# Fitting a helical minibinder to a GIY-YIG nuclease family protein

A surface that mixes nonpolar and charged side chains poses two problems at once: a partner must shield the greasy groups from water without stranding the polar ones. The site studied here, a loop and adjoining helix on a GIY-YIG nuclease family protein from Flavobacteriales, presented such a mixture.

Target sequence: MYKELKKIKVKNQFSFSIDDSLEEVCNAPENGSGIFLVYAVDGEEKELIMLGSTGTIQNDGTLKSKNGGLFDKIVNGHQFAKTGRKYSWPAQMKLENIARLEVYWYETFNDKNKVIPTFLEGQILQNYLDENARLPRWNVAF

Starting binder, 93 residues: SDMARFKRIRARVVAAVNEDPDLLTDKKVAFSVQSLLVLLIIAQDGHEKAKDDEKDIDDYEETKEVIKEKKAKLKVQIKELRPKLAAERKRRR

A model of the two together, with the target as the first chain:
């Protein structure tokens, strides 16, 4: 676990296999903003393959939530061929022969924590870059 | 049939890359190849589901239109890239 995540109070995880409905298995909040980490799982081995985020902080320090929060970002966010993840994740997993994903989400800006989603996303991506000399393989750019 | 067309498109993309693997060293071409292959898989899955639900039929038809656009874009990208690769190979000698 990245040390920056230890302080985040509102968090959970879910698994996604090729045959699952992403809409049904995703337990992320529809009214919460933050980040999510995606791991490709092969037996006992996990590889962090993506980070994503939603929600922005306005000039007055308040959160501007996107409709549907983390749930909508994970399920309907566009990835791979500009297609919603509910369609594109199963397809990409088939292409790469990935049987299962584990998704960890963190609500980073609420009454318990005041961490800008993109800042925390950037910190973790920077740590990954320092350690691996690249971004996670599903992150095209940051 | 649609499935036969998807198979032909996939075969042509795979053949092009196998004949010249250096095409994948260009990030734009590599991304376009990945996107097209993903869309072909989505279309195959949608072809099976489009028999049962009107919304699934609409999503399937939209996917087919995007495949057509991405195929055309990739063809142009490869055409523009090949002379650049040829020139680059000469410089490396």
């Amino acid at each position: 676990m990245y040390k920056e995540l230890k302080k985040i109070k509102v968090k959970n995880q879910f698994s996604f296999s090729i045959d699952d409905s992403l809409e049904e298995v995703c337990n992320a909040p529809e009214n919460g903003s933050g980040i999510f980490l995606v791991y490709a799982v092969d037996g006992e081995e996990k590889e962090l393959i993506m980070l994503g985020s939603t929600g922005t902080i306005q000039n007055d320090g308040t959160l501007k939530s996107k409709n549907g929060g983390l749930f909508d970002k994970i399920v309907n966010g566009h990835q791979f061929a500009k297609t919603g993840r509910k369609y594109s994740w199963p397809a990409q997993m088939k292409l790469e022969n990935i049987a299962r994903l584990e998704v960890y989400w963190y609500e980073t800006f609420n009454d318990k924590n005041k961490v800008i989603p993109t800042f925390l996303e950037g910190q973790i991506l920077q740590n990954y870059l320092d350690e691996n000399a690249r971004l996670p393989r599903w992150n095209v750019a940051f | 049939s649609d499935m036969a067309r998807f198979k032909r498109i996939r075969a042509r993309v795979v053949a092009a890359v196998n004949e010249d693997p250096d095409l994948l060293t260009d990030k734009k071409v590599a991304f376009s190849v990945q996107s097209l292959l993903v869309l072909l898989i989505i279309a195959q899955d949608g072809h099976e589901k489009a028999k049962d639900d009107e919304k699934d039929i609409d999503d399937y038809e939209e996917t087919k239109e995007v495949i057509k656009e991405k195929k055309a874009k990739l063809k142009v990208q490869i055409k523009e890239l090949r002379p650049k690769l040829a020139a680059e190979r000469k410089r490396r000698r």

All structures and binding outcomes below were computed predictions, and none was measured. Each round made one mutation in the parent, the best binder up to that point.

## 1. D45G

Binder residue D45, on helix 3, formed a salt bridge with target K94. D45G rendered the binder less potent in the prediction and was dropped. The variant could not be placed reliably on the target. Glycine removed the charge and may also have loosened the helix.

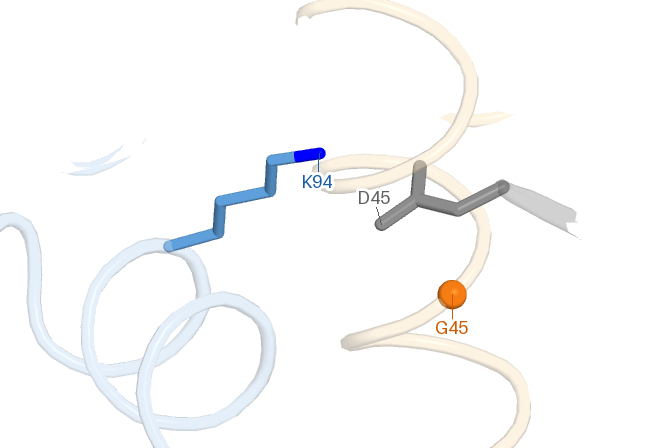
D45G laid onto the parent's pose, with the old side chain in gray, the new residue in orange and target K94 in blue. The close-ups each come from a single predicted structure, whose polar contacts are dashed; some don't hold up in repeat predictions, and the text doesn't count them.

## 2. I41G

I41, on binder helix 3, rested against target A91 and L95. Predicted affinity decreased following I41G, so the parent stayed. No dependable binding geometry emerged, plausibly because glycine had no side chain to cover this nonpolar patch.

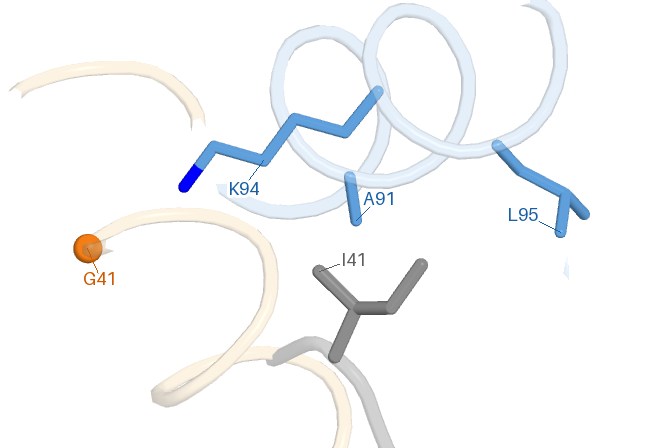
I41G laid onto the parent's pose, with target A91, K94 and L95.

## 3. S35E

The binder's S35, also on helix 3, lay against A81 in the target loop. With S35E in place, the modelled binder underperformed the parent and was set aside. Its position on the target became uncertain. A long, charged side chain may have been hard to accommodate beside the loop.

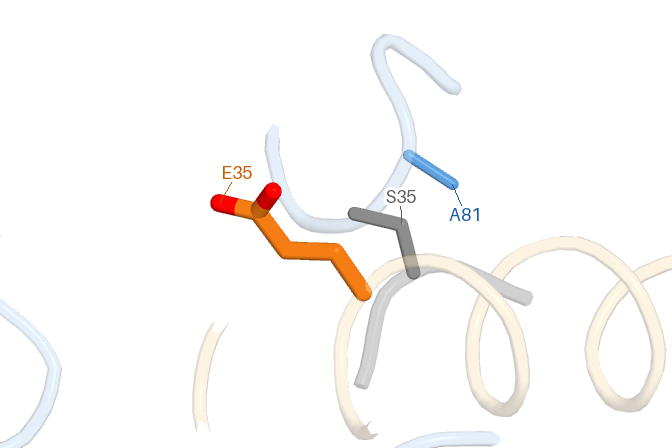
S35E superimposed on the parent's pose, beside target A81.

## 4. D56F

D56, on binder helix 4, had no consistent contact with the target. The D56F variant's predicted affinity rose above the parent's, and the mutation was carried forward. The new ring only grazed target Y87, but it probably offered that tyrosine a more compatible neighbor than a carboxylate had.

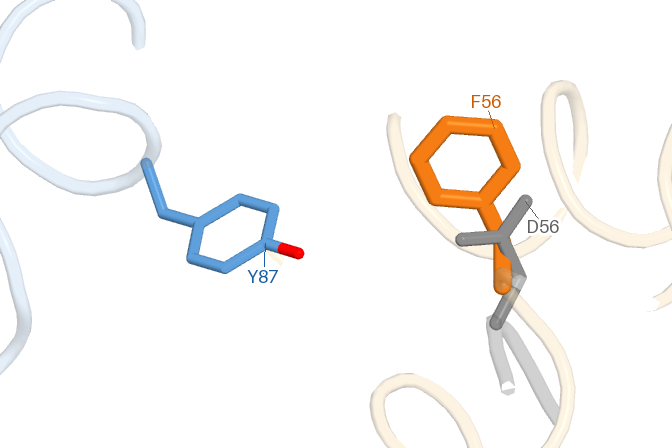
D56F with target Y87.

## 5. D59E

D59, on binder helix 4, both hydrogen-bonded to target Y87 and leaned against it. D59E made the binder less potent in the model and was rejected. Glutamate kept the hydrogen bond but lost the packing, and binder V38 parted from target L95. The extra methylene apparently spoiled a close fit.

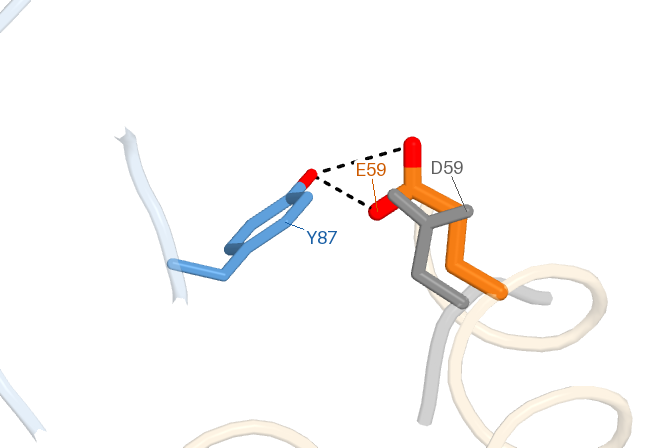
D59E with target Y87.

## 6. G46L

G46, on binder helix 3, made no lasting target contact. Following G46L, predicted affinity increased greatly, and the variant became the parent.

Leucine settled against target Y87. Elsewhere, binder S35 gained a hydrogen bond to the backbone of target F80, and binder E69 a salt bridge with target K82. Binder L37 and V38 lost contact with target L95, and V38 with target A81 as well. Leucine likely filled a vacant space and steadied the helix, reseating the binder.

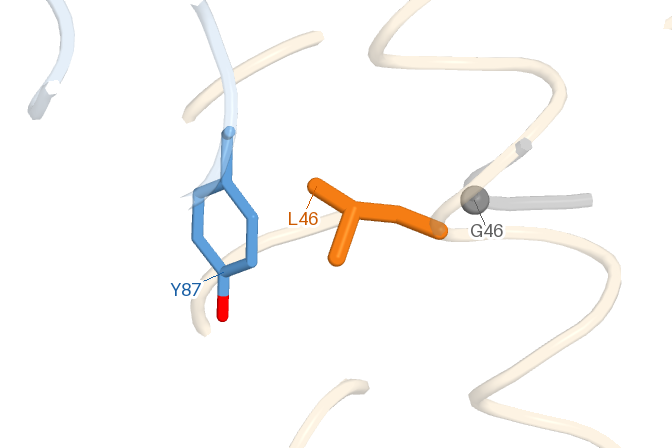
G46L beside target Y87.

## 7. L24E

L24, on binder helix 2, did not engage the target. With L24E in place, the binder roughly matched the parent in predicted binding, and the mutation was not kept. Glutamate found no partner either, which probably explained the indifference.

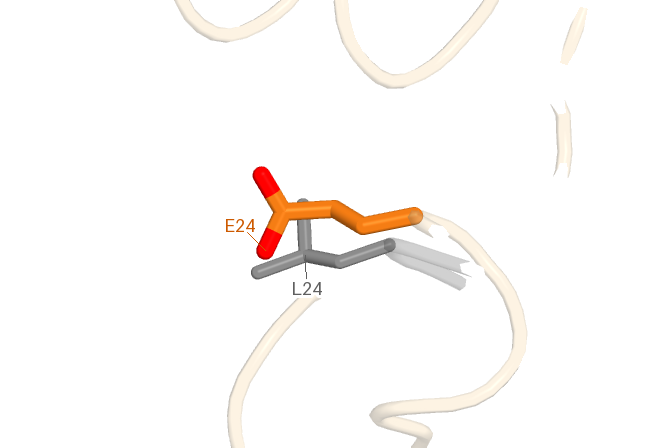
L24E, with no target residue close enough to draw.

## 8. F56H

In the parent, the binder's F56 now packed against target Y87. The F56H variant's computed affinity sank far below the parent's, so phenylalanine stayed. Histidine formed a hydrogen bond to Y87, but this was apparently a poor exchange for nonpolar contact. A polar group must shed water to make such a bond, which can cancel the benefit.

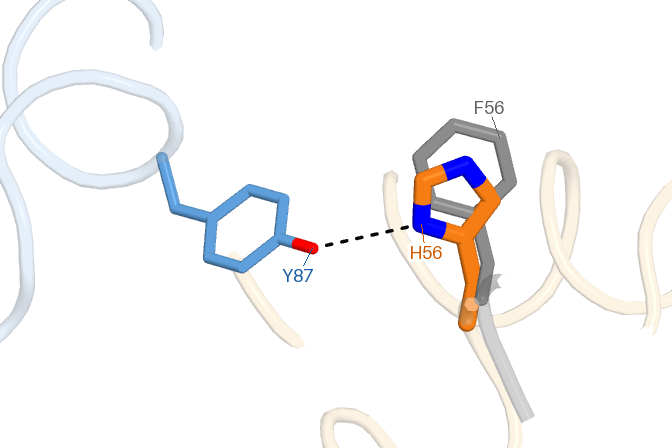
F56H with target Y87.

## 9. I41Q

The binder's I41 still covered target A91 and L95. I41Q rendered the binder far less potent in the prediction and was discarded. No trustworthy arrangement of the complex resulted. Together with the glycine variant, this suggested that the patch needed a hydrocarbon surface, which an amide of similar size could not supply.

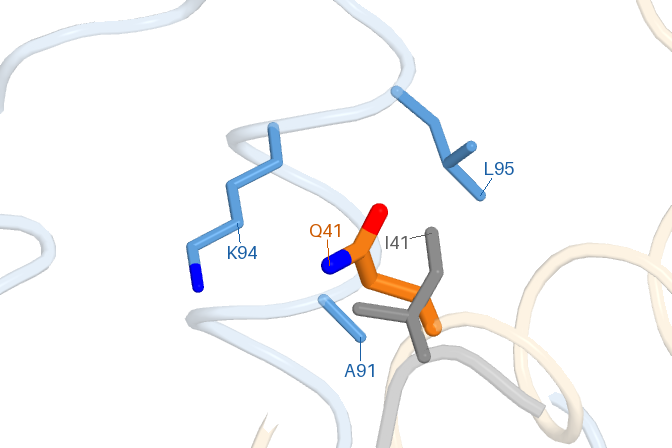
I41Q with target A91, K94 and L95.

## 10. Q34F

Q34, on binder helix 3, hydrogen-bonded to target Q92. Modelled affinity decreased sharply following Q34F, and the parent was retained. The variant had no well-defined placement. Loss of the polar pairing or crowding by the ring could have been responsible.

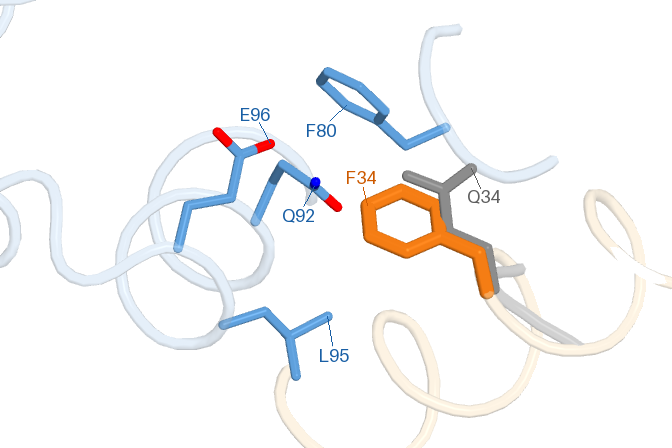
Q34F laid onto the parent's pose, with target F80, Q92, L95 and E96.

## 11. I41V

I41V trimmed one carbon from the binder side chain facing target A91 and L95. With it in place, the binder outperformed the parent in the prediction and replaced it. Valine kept both contacts, so the contacts alone did not explain the gain. A smaller group that remained nonpolar may have fitted more comfortably.

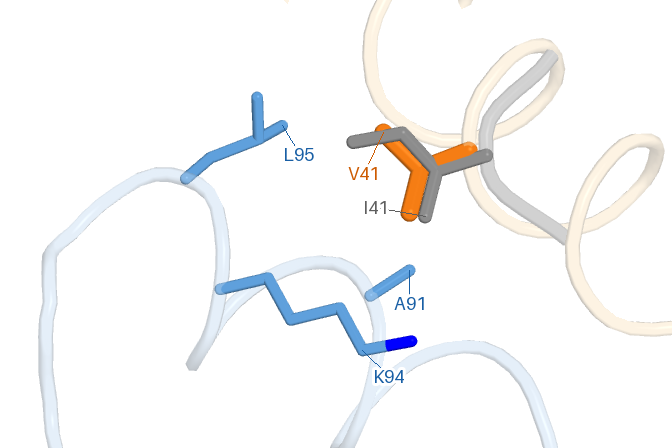
I41V with target A91, K94 and L95.

## 12. V38L

V38, on binder helix 3, touched target F80, S88 and L95 in this parent. The V38L variant's predicted affinity fell below the parent's, and valine was kept. Leucine still met F80 and L95 and reached target A91 and Q92, but lost S88. Its wider reach perhaps came at the cost of close seating between the helices.

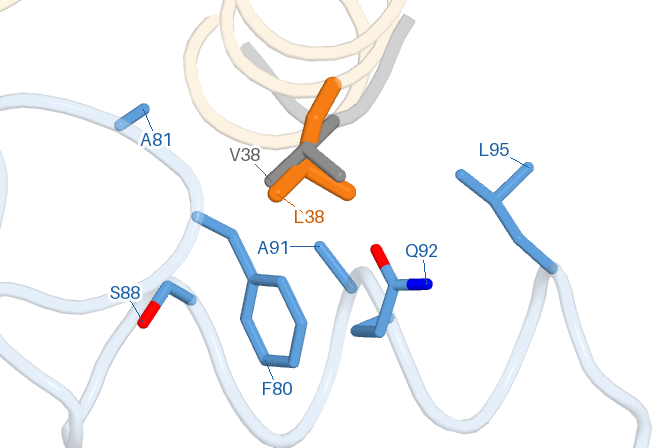
V38L among target F80, A81, S88, A91, Q92 and L95.

## 13. I42V

I42, on binder helix 3, sat against target Y87, S88 and A91. I42V rendered the binder more potent in the model and was carried forward. Valine retained only Y87, while binder F31 gained contact with target F80, and binder L39 with target T83. Less bulk here probably let the earlier turns of the helix approach the target loop.

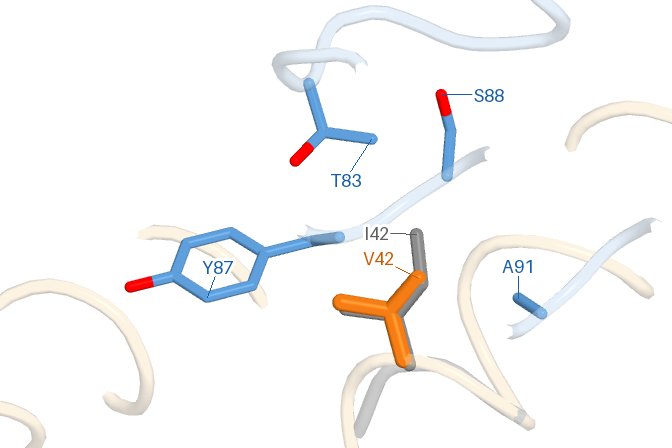
I42V with target T83, Y87, S88 and A91.

## 14. L39A

L39, on binder helix 3, spanned target A81 and T83. Following L39A, predicted affinity decreased steeply, and the mutation was dropped. Alanine only brushed A81. Binder V42 picked up T83, but binder F31 lost target F80 and binder S35 lost its packing against A81. Leucine's length seemed to support contact all along the loop.

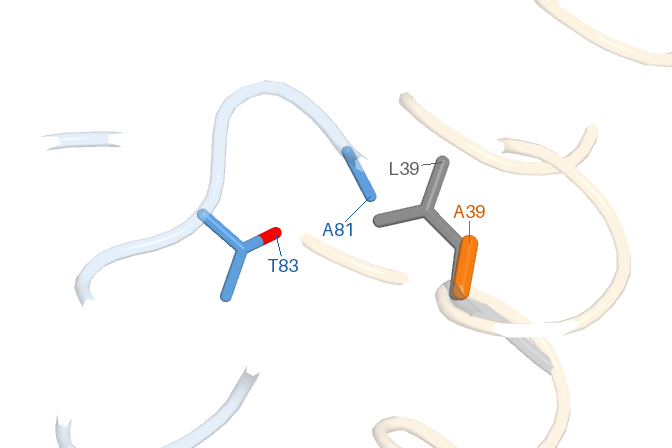
L39A with target A81 and T83.

## 15. D45Y

The binder's D45 still paired with target K94. With D45Y in place, the binder underperformed the parent in computed binding, so aspartate remained. Tyrosine lay against target Y87, and binder Q34 gained a hydrogen bond to target Q92. These additions apparently did not repay the lost salt bridge, a reading consistent with D45G.

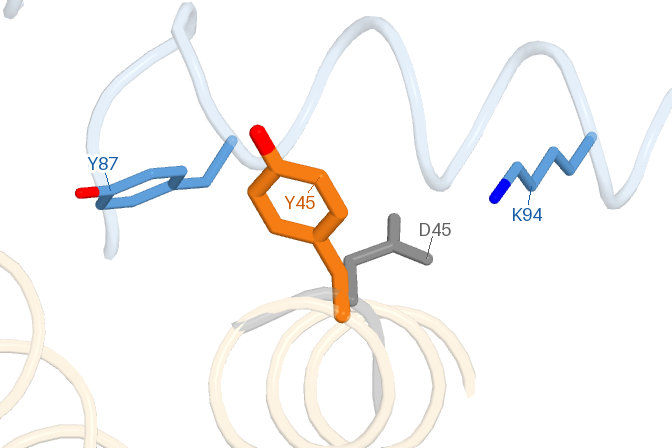
D45Y with target Y87 and K94.

## 16. F6Y

F6, on binder helix 1, had no regular partner on the target. The F6Y variant's predicted affinity stayed about level with the parent's, and the parent was kept. Tyrosine also remained outside the interface, where its hydroxyl presumably mattered little.

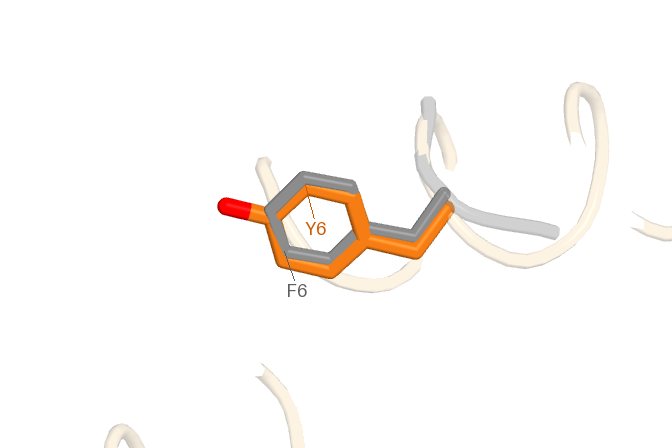
F6Y, with no target residue near enough to show.

## 17. S35D

The binder's S35 hydrogen-bonded to the backbone of target F80 and nestled against target A81. S35D rendered the binder far less potent in the prediction and was rejected. The bound arrangement was left unresolved. Like glutamate before it, aspartate probably brought an unwelcome charge to the loop, and its carboxylate could not donate a hydrogen bond as serine's hydroxyl could.

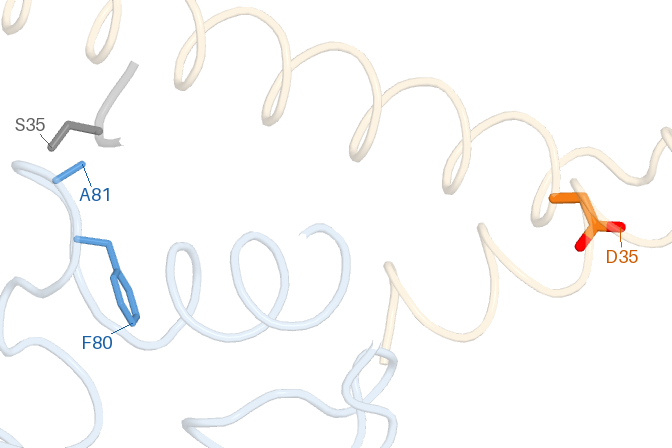
S35D laid onto the parent's pose, with target F80 and A81.

## The best design and what the predictions favored

The highest-ranked variant carried I41V+I42V+G46L+D56F. Its predicted binding was far better than that of the start, and its interface was modelled with confidence.

Final sequence: SDMARFKRIRARVVAAVNEDPDLLTDKKVAFSVQSLLVLLVVAQDLHEKAKDDEKFIDDYEETKEVIKEKKAKLKVQIKELRPKLAAERKRRR

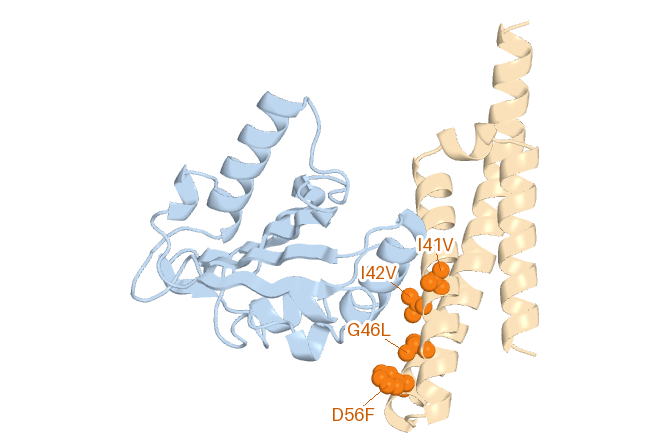
The final complex, with the target in pale blue, the binder in pale orange and the side chains that differ from the start as orange spheres.

The predictions favored a binder that laid helix 3 along the site and used helix 4 to help surround target Y87. That tyrosine was best served by nonpolar neighbors, binder L46 and F56, together with a hydrogen bond from the short D59. Facing the target helix, compact valines were preferred at binder positions 38, 41 and 42, with an aspartate at 45 to pair with target K94. Along the target loop, binder F31 met target F80, while the predictions favored the small hydroxyl side chain of S35 and the full length of L39.

The changes to avoid in the binder, by the same predictions, were an acid at 35, phenylalanine at 34, extra bulk at 38, truncation at 39, glycine or a polar side chain at 41, loss of the charge at 45, a polar residue at 56 and a longer acid at 59. A new contact did not guarantee better predicted binding: the favored side chains suited their patch of the target in both size and polarity.